# A nanobody against a Meloidogyne sugar transferase domain protein

The starting design is a 124-residue nanobody (VHH) that sits against a largely helical patch of its target, a nucleotide-diphospho-sugar transferase domain-containing protein from the Meloidogyne incognita group.

Target sequence: MFRRHCVVVEWMSQHSEFEWILFIDGDMAVVNPNHSLFEYINGERIIFIDRIFNNEIMAGSYLVKNTIYGRNFLNDWANYFYKLPKSFHGTDNGAIHGLFMEKFSSQEHRNKCQHLWEISKNFGDLEIFTVCVRHFIEKQMVNRTFDEGKVRVLPKAAGWVRDGGHTETKFSTKDFMFHGWKAS

Starting nanobody: DVQLVESGGGLVHPGGSLRLSCAASGRTDDLIIMGWFRQAPGKDREFVAAIVLVFDYTYYADSVQGRFTISRDNDKNSVYLQMNSLKPEDTAVYYCAALERPTLSRPPEDYDYWGRGTQVTVSS

Predicted structure:
Amino acid sequence: MFRRHCVVVEWMSQHSEFEWILFIDGDMAVVNPNHSLFEYINGERIIFIDRIFNNEIMAGSYLVKNTIYGRNFLNDWANYFYKLPKSFHGTDNGAIHGLFMEKFSSQEHRNKCQHLWEISKNFGDLEIFTVCVRHFIEKQMVNRTFDEGKVRVLPKAAGWVRDGGHTETKFSTKDFMFHGWKAS
Amino acid sequence: DVQLVESGGGLVHPGGSLRLSCAASGRTDDLIIMGWFRQAPGKDREFVAAIVLVFDYTYYADSVQGRFTISRDNDKNSVYLQMNSLKPEDTAVYYCAALERPTLSRPPEDYDYWGRGTQVTVSS
């Protein structure tokens, strides 16, 4: 799980000729390959999207600029492995929210959300931790960005991925990717 | 054990206001969410509003959004429901409920503790 972000950073360091990297989880499928990813980019260094079916920032796909900033962001996320609580922590899905709290909120707010994370027992309980994180970090947002525009979280349905298998939404010709699509 | 005691119910004309209170006592340190449900005669108990005690996050049923406000008193284990612009369809027994699990729940079967209820009647 966390090792994949280290692998992405290593690959980026070896391939400086690529300016932007799209990370995708293995259960995603391309819907419309003619759809351009540059439409989502407007001066950012890393771009995430909101999951449609819940309150999570999507851990399974992001756009990252091949800069020191982008690589450091991914390294910080990978190193969050050592900061996970012993509770039901949600691995990458929990860690991205912990990372956003660490980077974009106060220690006081982080402590409140940390408590909820530490008593989480299952994925349903993890939801309140993610809502807590979203509640506090959204107070720091300007036009859905953090850190002077370097980090953006696109709103629901405005990104390149649909959560079709989780939301029963159908493919759209404007979608680049479809997440959760399976025969079963 | 946790006890929840509601108060503030009564009879009010349409368009009026009422404020319900719920006092929690006993072993309250583990409570994560407190909220309100209601049950009209012949209907199922339905979610009205809830507040997450750690960070005062609130959520509402669509039918009361913008008319009802849930809040709490930091000095006491008390939760309040301010009900404005009351309609005859708001007539019900209102129940205070509490939840020890850290989940944003609306189904009544997920809630751990219940009050005895207070009657709200909206009538001409």
């Amino acid at each position: 799980m966390f090792r994949r972000h280290c692998v992405v950073v290593e690959w980026m360091s070896q391939h400086s000729e690529f300016e932007w990297i799209l990370f995708i989880d293995g259960d995603m499928a391309v819907v419309n390959p003619n759809h351009s990813l540059f439409e989502y980019i407007n001066g950012e260094r890393i771009i995430f999207i909101d999951r449609i079916f819940n309150n999570e920032i999507m851990a399974g796909s992001y756009l990252v600029k091949n800069t020191i900033y982008g690589r450091n962001f991914l390294n910080d996320w990978a190193n969050y492995f050592y900061k996970l609580p012993k509770s039901f922590h949600g691995t990458d899905n929990g860690a991205i929210h912990g990372l956003f709290m660490e980077k974009f909120s106060s220690q006081e707010h982080r402590n409140k959300c940390q408590h909820l994370w530490e008593i989480s027992k299952n994925f349903g309980d993890l939801e309140i931790f993610t809502v807590c994180v979203r509640h506090f970090i959204e107070k720091q947002m300007v036009n859905r960005t953090f850190d002077e525009g370097k980090v953006r979280v696109l709103p629901k349905a405005a990104g390149w991925v649909r959560d079709g298998g989780h939301t029963e939404t159908k493919f759209s010709t404007k979608d680049f990717m479809f997440h959760g699509w399976k025969a079963s | 054990d946790v006890q929840l005691v509601e108060s503030g119910g009564g009879l009010v004309h349409p368009g009026g206001s009422l404020r319900l209170s719920c006092a929690a006592s006993g072993r309250t340190d583990d409570l994560i969410i407190m909220g309100w449900f209601r049950q009209a005669p012949g209907k199922d108990r339905e979610f009205v509003a809830a507040i997450v005690l750690v960070f005062d996050y609130t959520y509402y049923a669509d039918s009361v959004q913008g008319r009802f406000t849930i809040s709490r008193d930091n000095d006491k284990n008390s939760v309040y429901l301010q009900m404005n612009s009351l309609k005859p369809e708001d007539t019900a027994v209102y129940y205070c409920a509490a939840l020890e699990r850290p989940t944003l729940s609306r189904p009544p079967e997920d809630y751990d503790y219940w009050g005895r209820g207070t009657q709200v009647t909206v009538s001409s």

Numbering is sequential along each chain, not by an antibody scheme. The binder's CDR2 lies on a mostly hydrophobic surface, with F55 against target L116, V131, C132, H135 and F136, flanked by V54 and Y57. In CDR3, P102 and T103 meet the target around D125. Binder I33, V52 and L104 all rest on target I128.

All structures and binding effects here are computed, and only experiments could confirm them. Each round makes swaps in the parent, the best design so far.

## Round 1: I32Y, R101H, P102I

Binder I32 grazes target L116, I119 and I128, R101 grazes D125, and P102 packs against I119 and D125. Compared with the parent, these swaps produce far looser predicted binding. The variant has no reliable pose. Losing proline's rigid ring may unsettle CDR3, but the three effects cannot be separated.

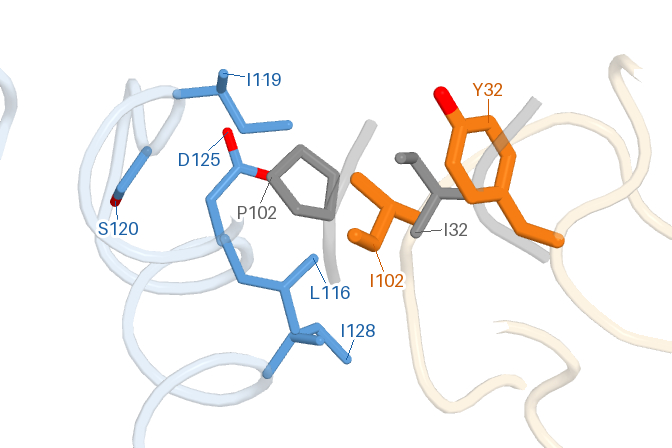
P102I and I32Y near target L116, I119, D125 and I128, with old side chains gray, new ones orange and target residues blue. Each close-up shows one of several predicted models, with close polar atoms joined by dashes; the text counts only contacts that most of the models share.

## Round 2: F55V, L104N

Binder F55 covers five target residues, and L104 touches target I128 and V131. The predicted call is far worse, and the binder finds no dependable placement. Valine probably cannot fill the space of a phenyl ring, though asparagine also removes a hydrophobic side chain.

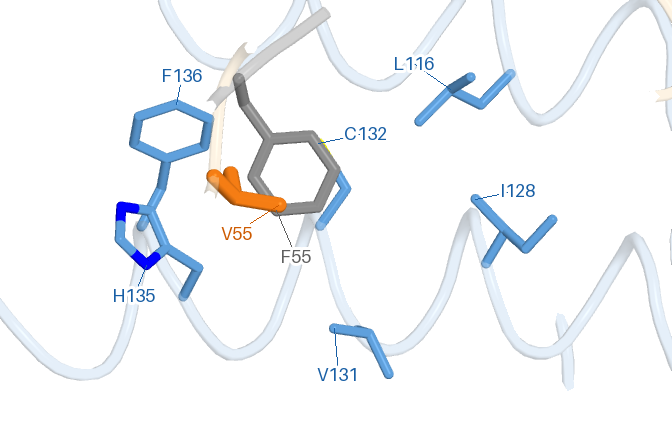
F55V beside target L116, V131, C132, H135 and F136.

## Round 3: P102T, T103R

Binder P102 rests on target I119 and D125, while T103 touches D125 and hydrogen-bonds to the G124 backbone. Carrying these swaps, the nanobody is probably a weaker binder than the parent. Its position is uncertain, and either a looser loop or arginine's bulk could be responsible.

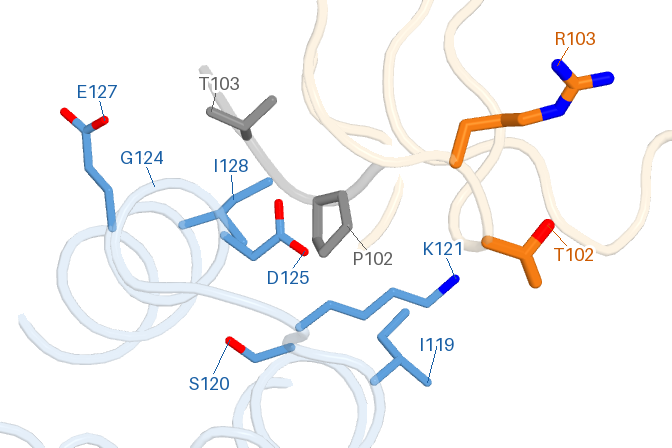
P102T and T103R, overlaid on the parent's pose, near target I119, G124 and D125.

## Round 4: L99K, T103H

Binder L99 makes no lasting contact, and T103 holds its hydrogen bond to target G124. Against the parent, the pair produces tighter predicted binding, so this variant becomes the parent. K99 also stays off the target. H103 packs against G124 without the old hydrogen bond. Its flat ring may suit the backbone exposed at a glycine, although K99 could contribute indirectly.

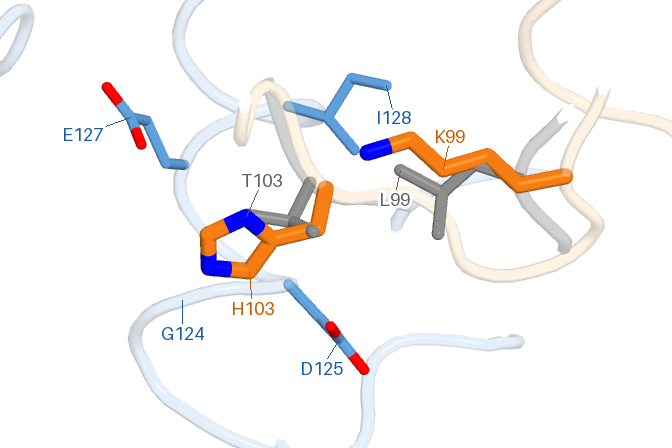
T103H and L99K, with target G124, D125, E127 and I128.

## Round 5: I32Y, R101G

In the new parent, binder I32 packs against target I119, and R101 forms a salt bridge with target D125. The computed call is no real difference, and the parent stays. Y32 hydrogen-bonds to target H115 and lies against L116 and I119, while binder F55 gains target I128. G101 loses the salt bridge, so gains and losses may cancel.

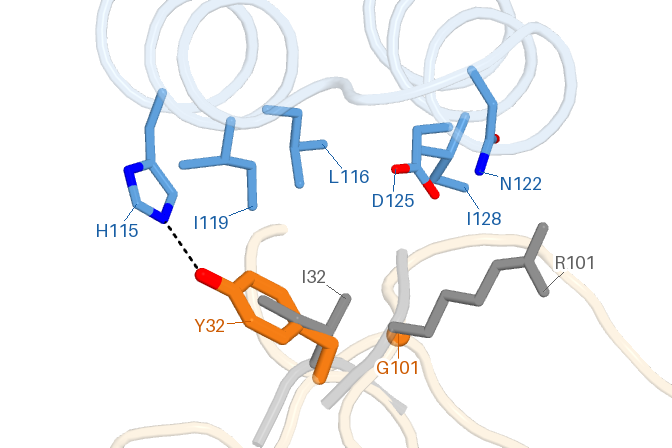
I32Y and R101G near target H115, L116, I119 and D125.

## Round 6: F55N, Y57E

Binder F55 fills its hydrophobic patch, with Y57 alongside on target V131. With these swaps, the nanobody is expected to bind far more weakly than the parent. No convincing pose emerges. Polar and charged groups probably make poor substitutes for two aromatic rings on this greasy surface.

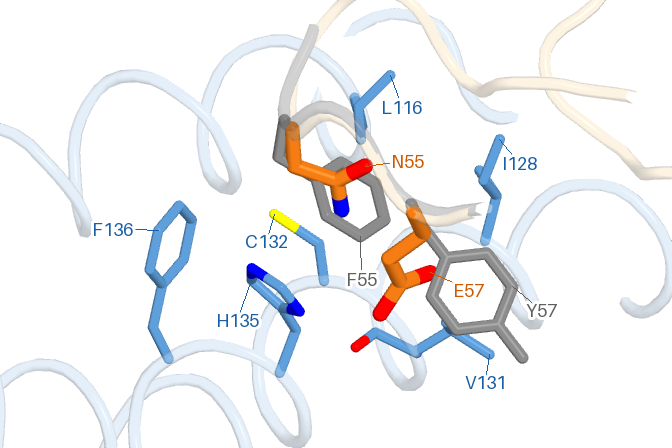
F55N and Y57E, overlaid on the parent's pose, near target L116, V131 and F136.

## Round 7: F55L, P102S

Binder F55 holds the same patch, and P102 touches target I119, D125 and I128. Relative to the parent, the swaps produce much looser modelled binding, without a settled pose. Leucine is hydrophobic but lacks the flat ring, and serine frees the backbone. Either could matter.

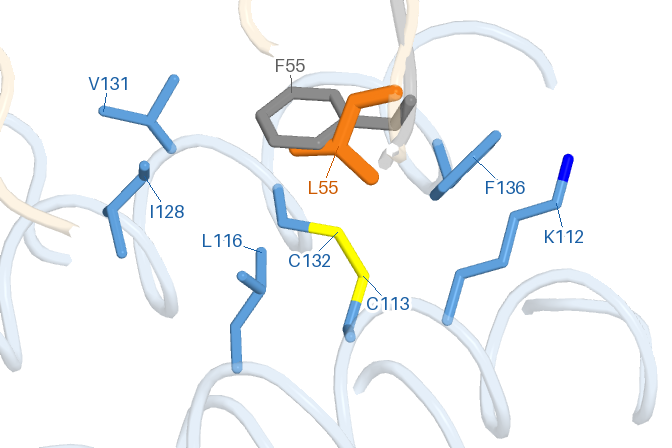
F55L, overlaid on the parent's pose, near target L116, V131, C132 and F136.

## Round 8: L104S, P107R

Binder L104 packs against target E127 and I128, whereas P107 has no steady partner. The predicted call is better, and both swaps carry forward. S104 only brushes I128, R107 makes no lasting contact, and binder V52 leaves I128. Binder R101, however, gains a hydrogen bond to the target I119 backbone and packs against K121, despite their like charges. The gain may come from CDR3 settling differently.

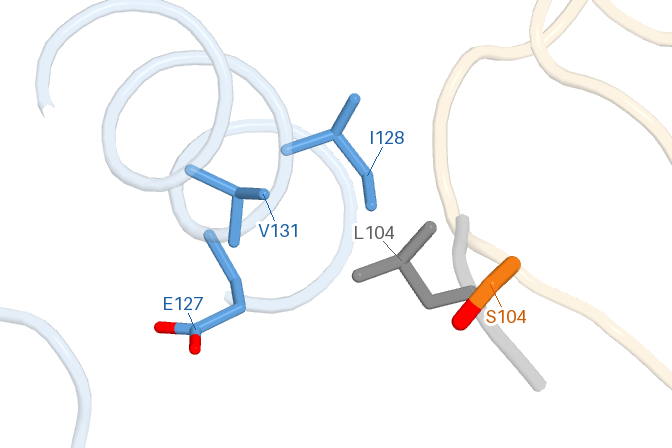
L104S beside target E127, I128 and V131.

## Round 9: P102A, S104D

Binder P102 now nestles among target L116, I119, D125 and I128, and S104 skims I128. Carrying this pair, the nanobody is predicted to be a far weaker binder than the parent. It cannot be placed reliably. Alanine may leave proline's niche underfilled, though the added charge is not tested separately.

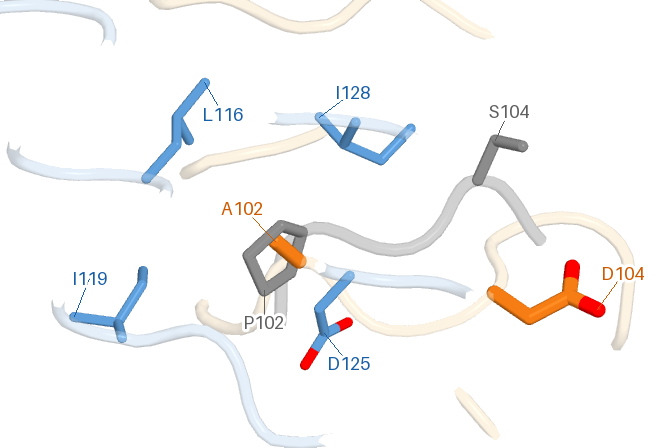
P102A and S104D near target L116, I119, D125 and I128.

## Round 10: I32P, F55D, S104R

Binder I32 lies on target L116 and I119, F55 spans its patch plus I128, and S104 skims I128. Compared with the parent, the trio produces far looser predicted binding and no credible pose. Burying aspartate among hydrophobic residues is likely costly, and the other swaps may add to that cost.

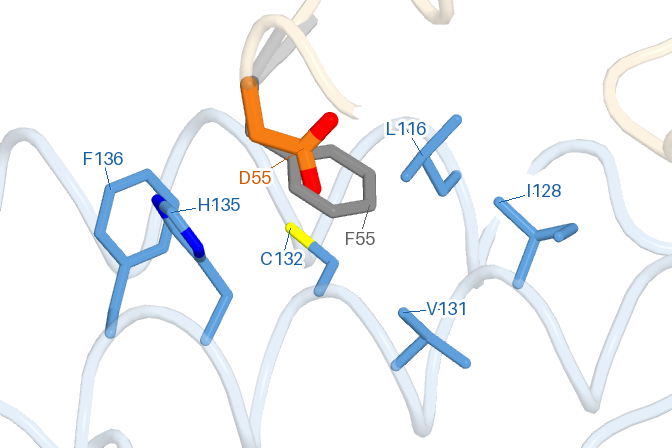
F55D, overlaid on the parent's pose, near target L116, I128, V131 and F136.

## Round 11: D56E, E100S, S104D

Binder D56 has no steady contact, E100 brushes target I119, and S104 brushes I128. The computed call is better, making this the new parent. E56 and S100 behave like their predecessors, while D104 packs against I128. That modest change does not clearly explain the gain. Since aspartate is accommodated here, P102A becomes the likelier cause of round 9's result.

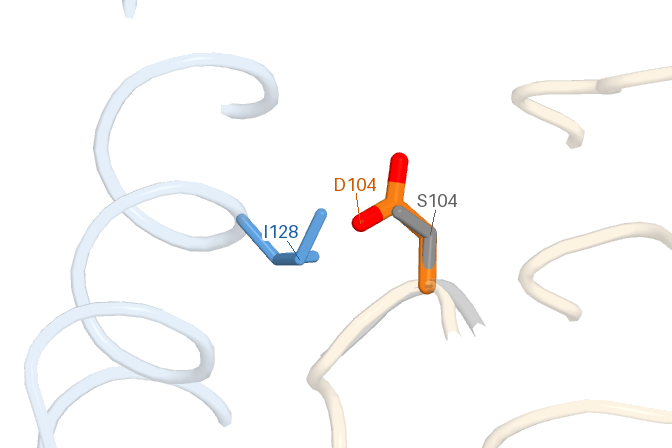
S104D beside target I128.

## Round 12: V54I, Y57F, D104S

Binder V54 touches target K112 and L116, Y57 touches V131, and D104 touches I128. With these swaps, the nanobody is predicted to bind more weakly than the parent. I54 adds target H115, F57 keeps V131, and S104 loosens its contact with I128. This fits a preference for aspartate over serine without isolating it, and shows that an extra contact does not guarantee improvement.

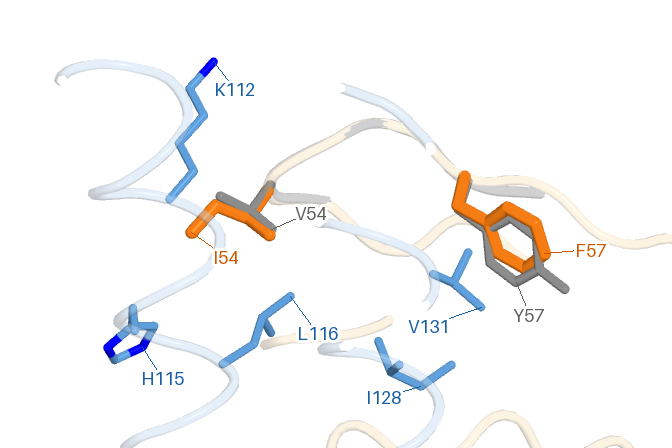
V54I and Y57F near target K112, H115, L116 and V131.

## Round 13: F55Y, Y57L, H103S

Binder F55 and Y57 cover the surface around target V131. H103 lies on target G124, and its backbone hydrogen-bonds to D125. Against the parent, the swaps produce far looser modelled binding, with no trustworthy pose. Even tyrosine's hydroxyl may be unwelcome at 55, but two other rings are lost at the same time.

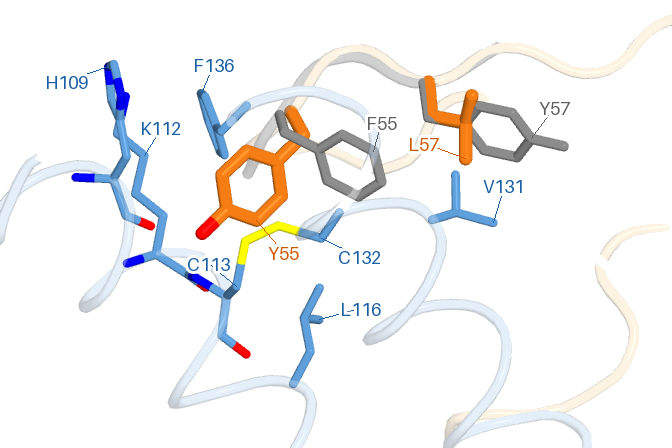
F55Y and Y57L, overlaid on the parent's pose, near target L116, V131, C132 and F136.

## Round 14: V54D, R101L, P102N

Binder V54 rests on target K112 and L116, R101 engages I119, K121 and D125, and P102 fills its niche. The predicted call is far worse, and the placement is unresolved. Removing R101's salt bridge was tolerated alongside I32Y in round 5, so the polar replacements at 54 and 102 may matter more.

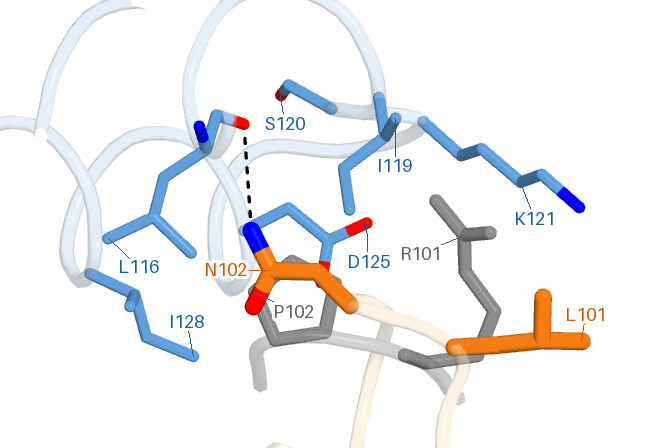
P102N and R101L near target I119, K121, D125 and I128.

## Round 15: I32R, P102T, H103Y

Binder I32 and P102 share target L116 and I119, and H103 meets G124 and D125. Carrying these swaps, the nanobody is expected to be a much weaker binder than the parent. No firm pose appears. As in round 3, threonine may fail to hold the loop's shape, and arginine adds charge beside hydrophobic residues.

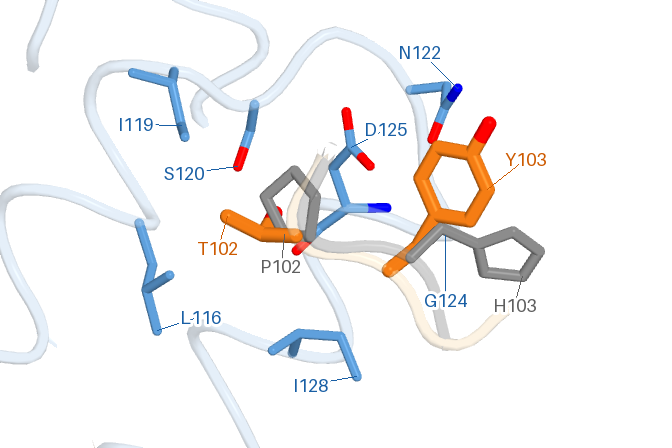
P102T and H103Y, overlaid on the parent's pose, near target I119, G124, D125 and I128.

## Round 16: I32M, P102F

Binder I32 touches target L116 and I119, and P102 contacts both, plus D125 and I128. Relative to the parent, the pair produces far looser predicted binding, again without a dependable pose. Both replacements are hydrophobic, suggesting that shape or backbone rigidity matters too.

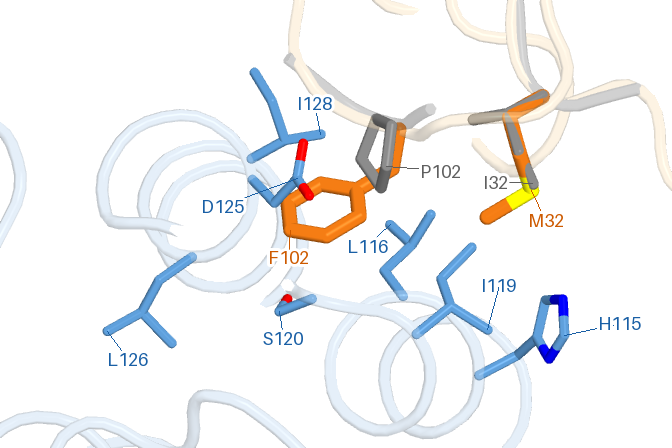
P102F and I32M, overlaid on the parent's pose, near target L116, I119, D125 and I128.

## The resulting design

The best design comes from round 11 and differs from the start by D56E, L99K, E100S, T103H, L104D and P107R. It is predicted to bind far better than the start, with moderate confidence in the modelled interface.

Final nanobody: DVQLVESGGGLVHPGGSLRLSCAASGRTDDLIIMGWFRQAPGKDREFVAAIVLVFEYTYYADSVQGRFTISRDNDKNSVYLQMNSLKPEDTAVYYCAAKSRPHDSRRPEDYDYWGRGTQVTVSS

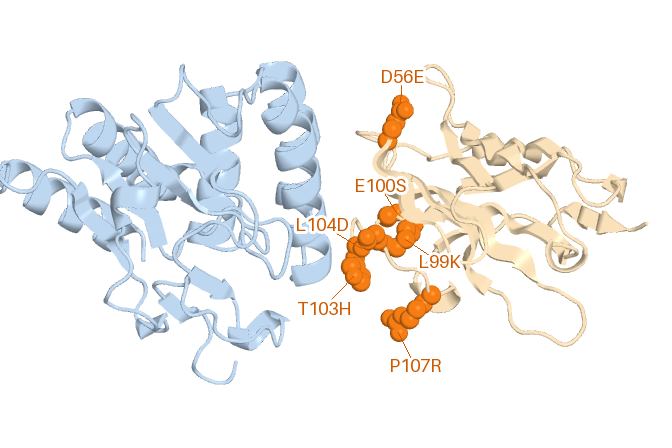
The whole final complex, with the target pale blue, the binder pale orange and side chains that differ from the start as orange spheres.

## What this target wants

The predictions favor two anchors on the binder: phenylalanine at 55, against target L116, I128, V131, C132, H135 and F136, and proline at 102, among target L116, I119, D125 and I128. Every variant replacing either one fares worse and loses a reliable pose, although each also carries other swaps.

Around these anchors, the favored design keeps hydrophobic side chains at binder positions 32 and 54 and tyrosine at 57. Its CDR3 offers arginine at 101 to target D125, histidine at 103 to G124, and a short polar residue at 104, with aspartate in the best combination.

The predictions argue against smaller, polar or charged residues at 55, even against tyrosine there, and against giving up proline at 102. The predicted gains come instead from leaving both anchors intact while changing 103 or 104 together with positions that make little or no contact.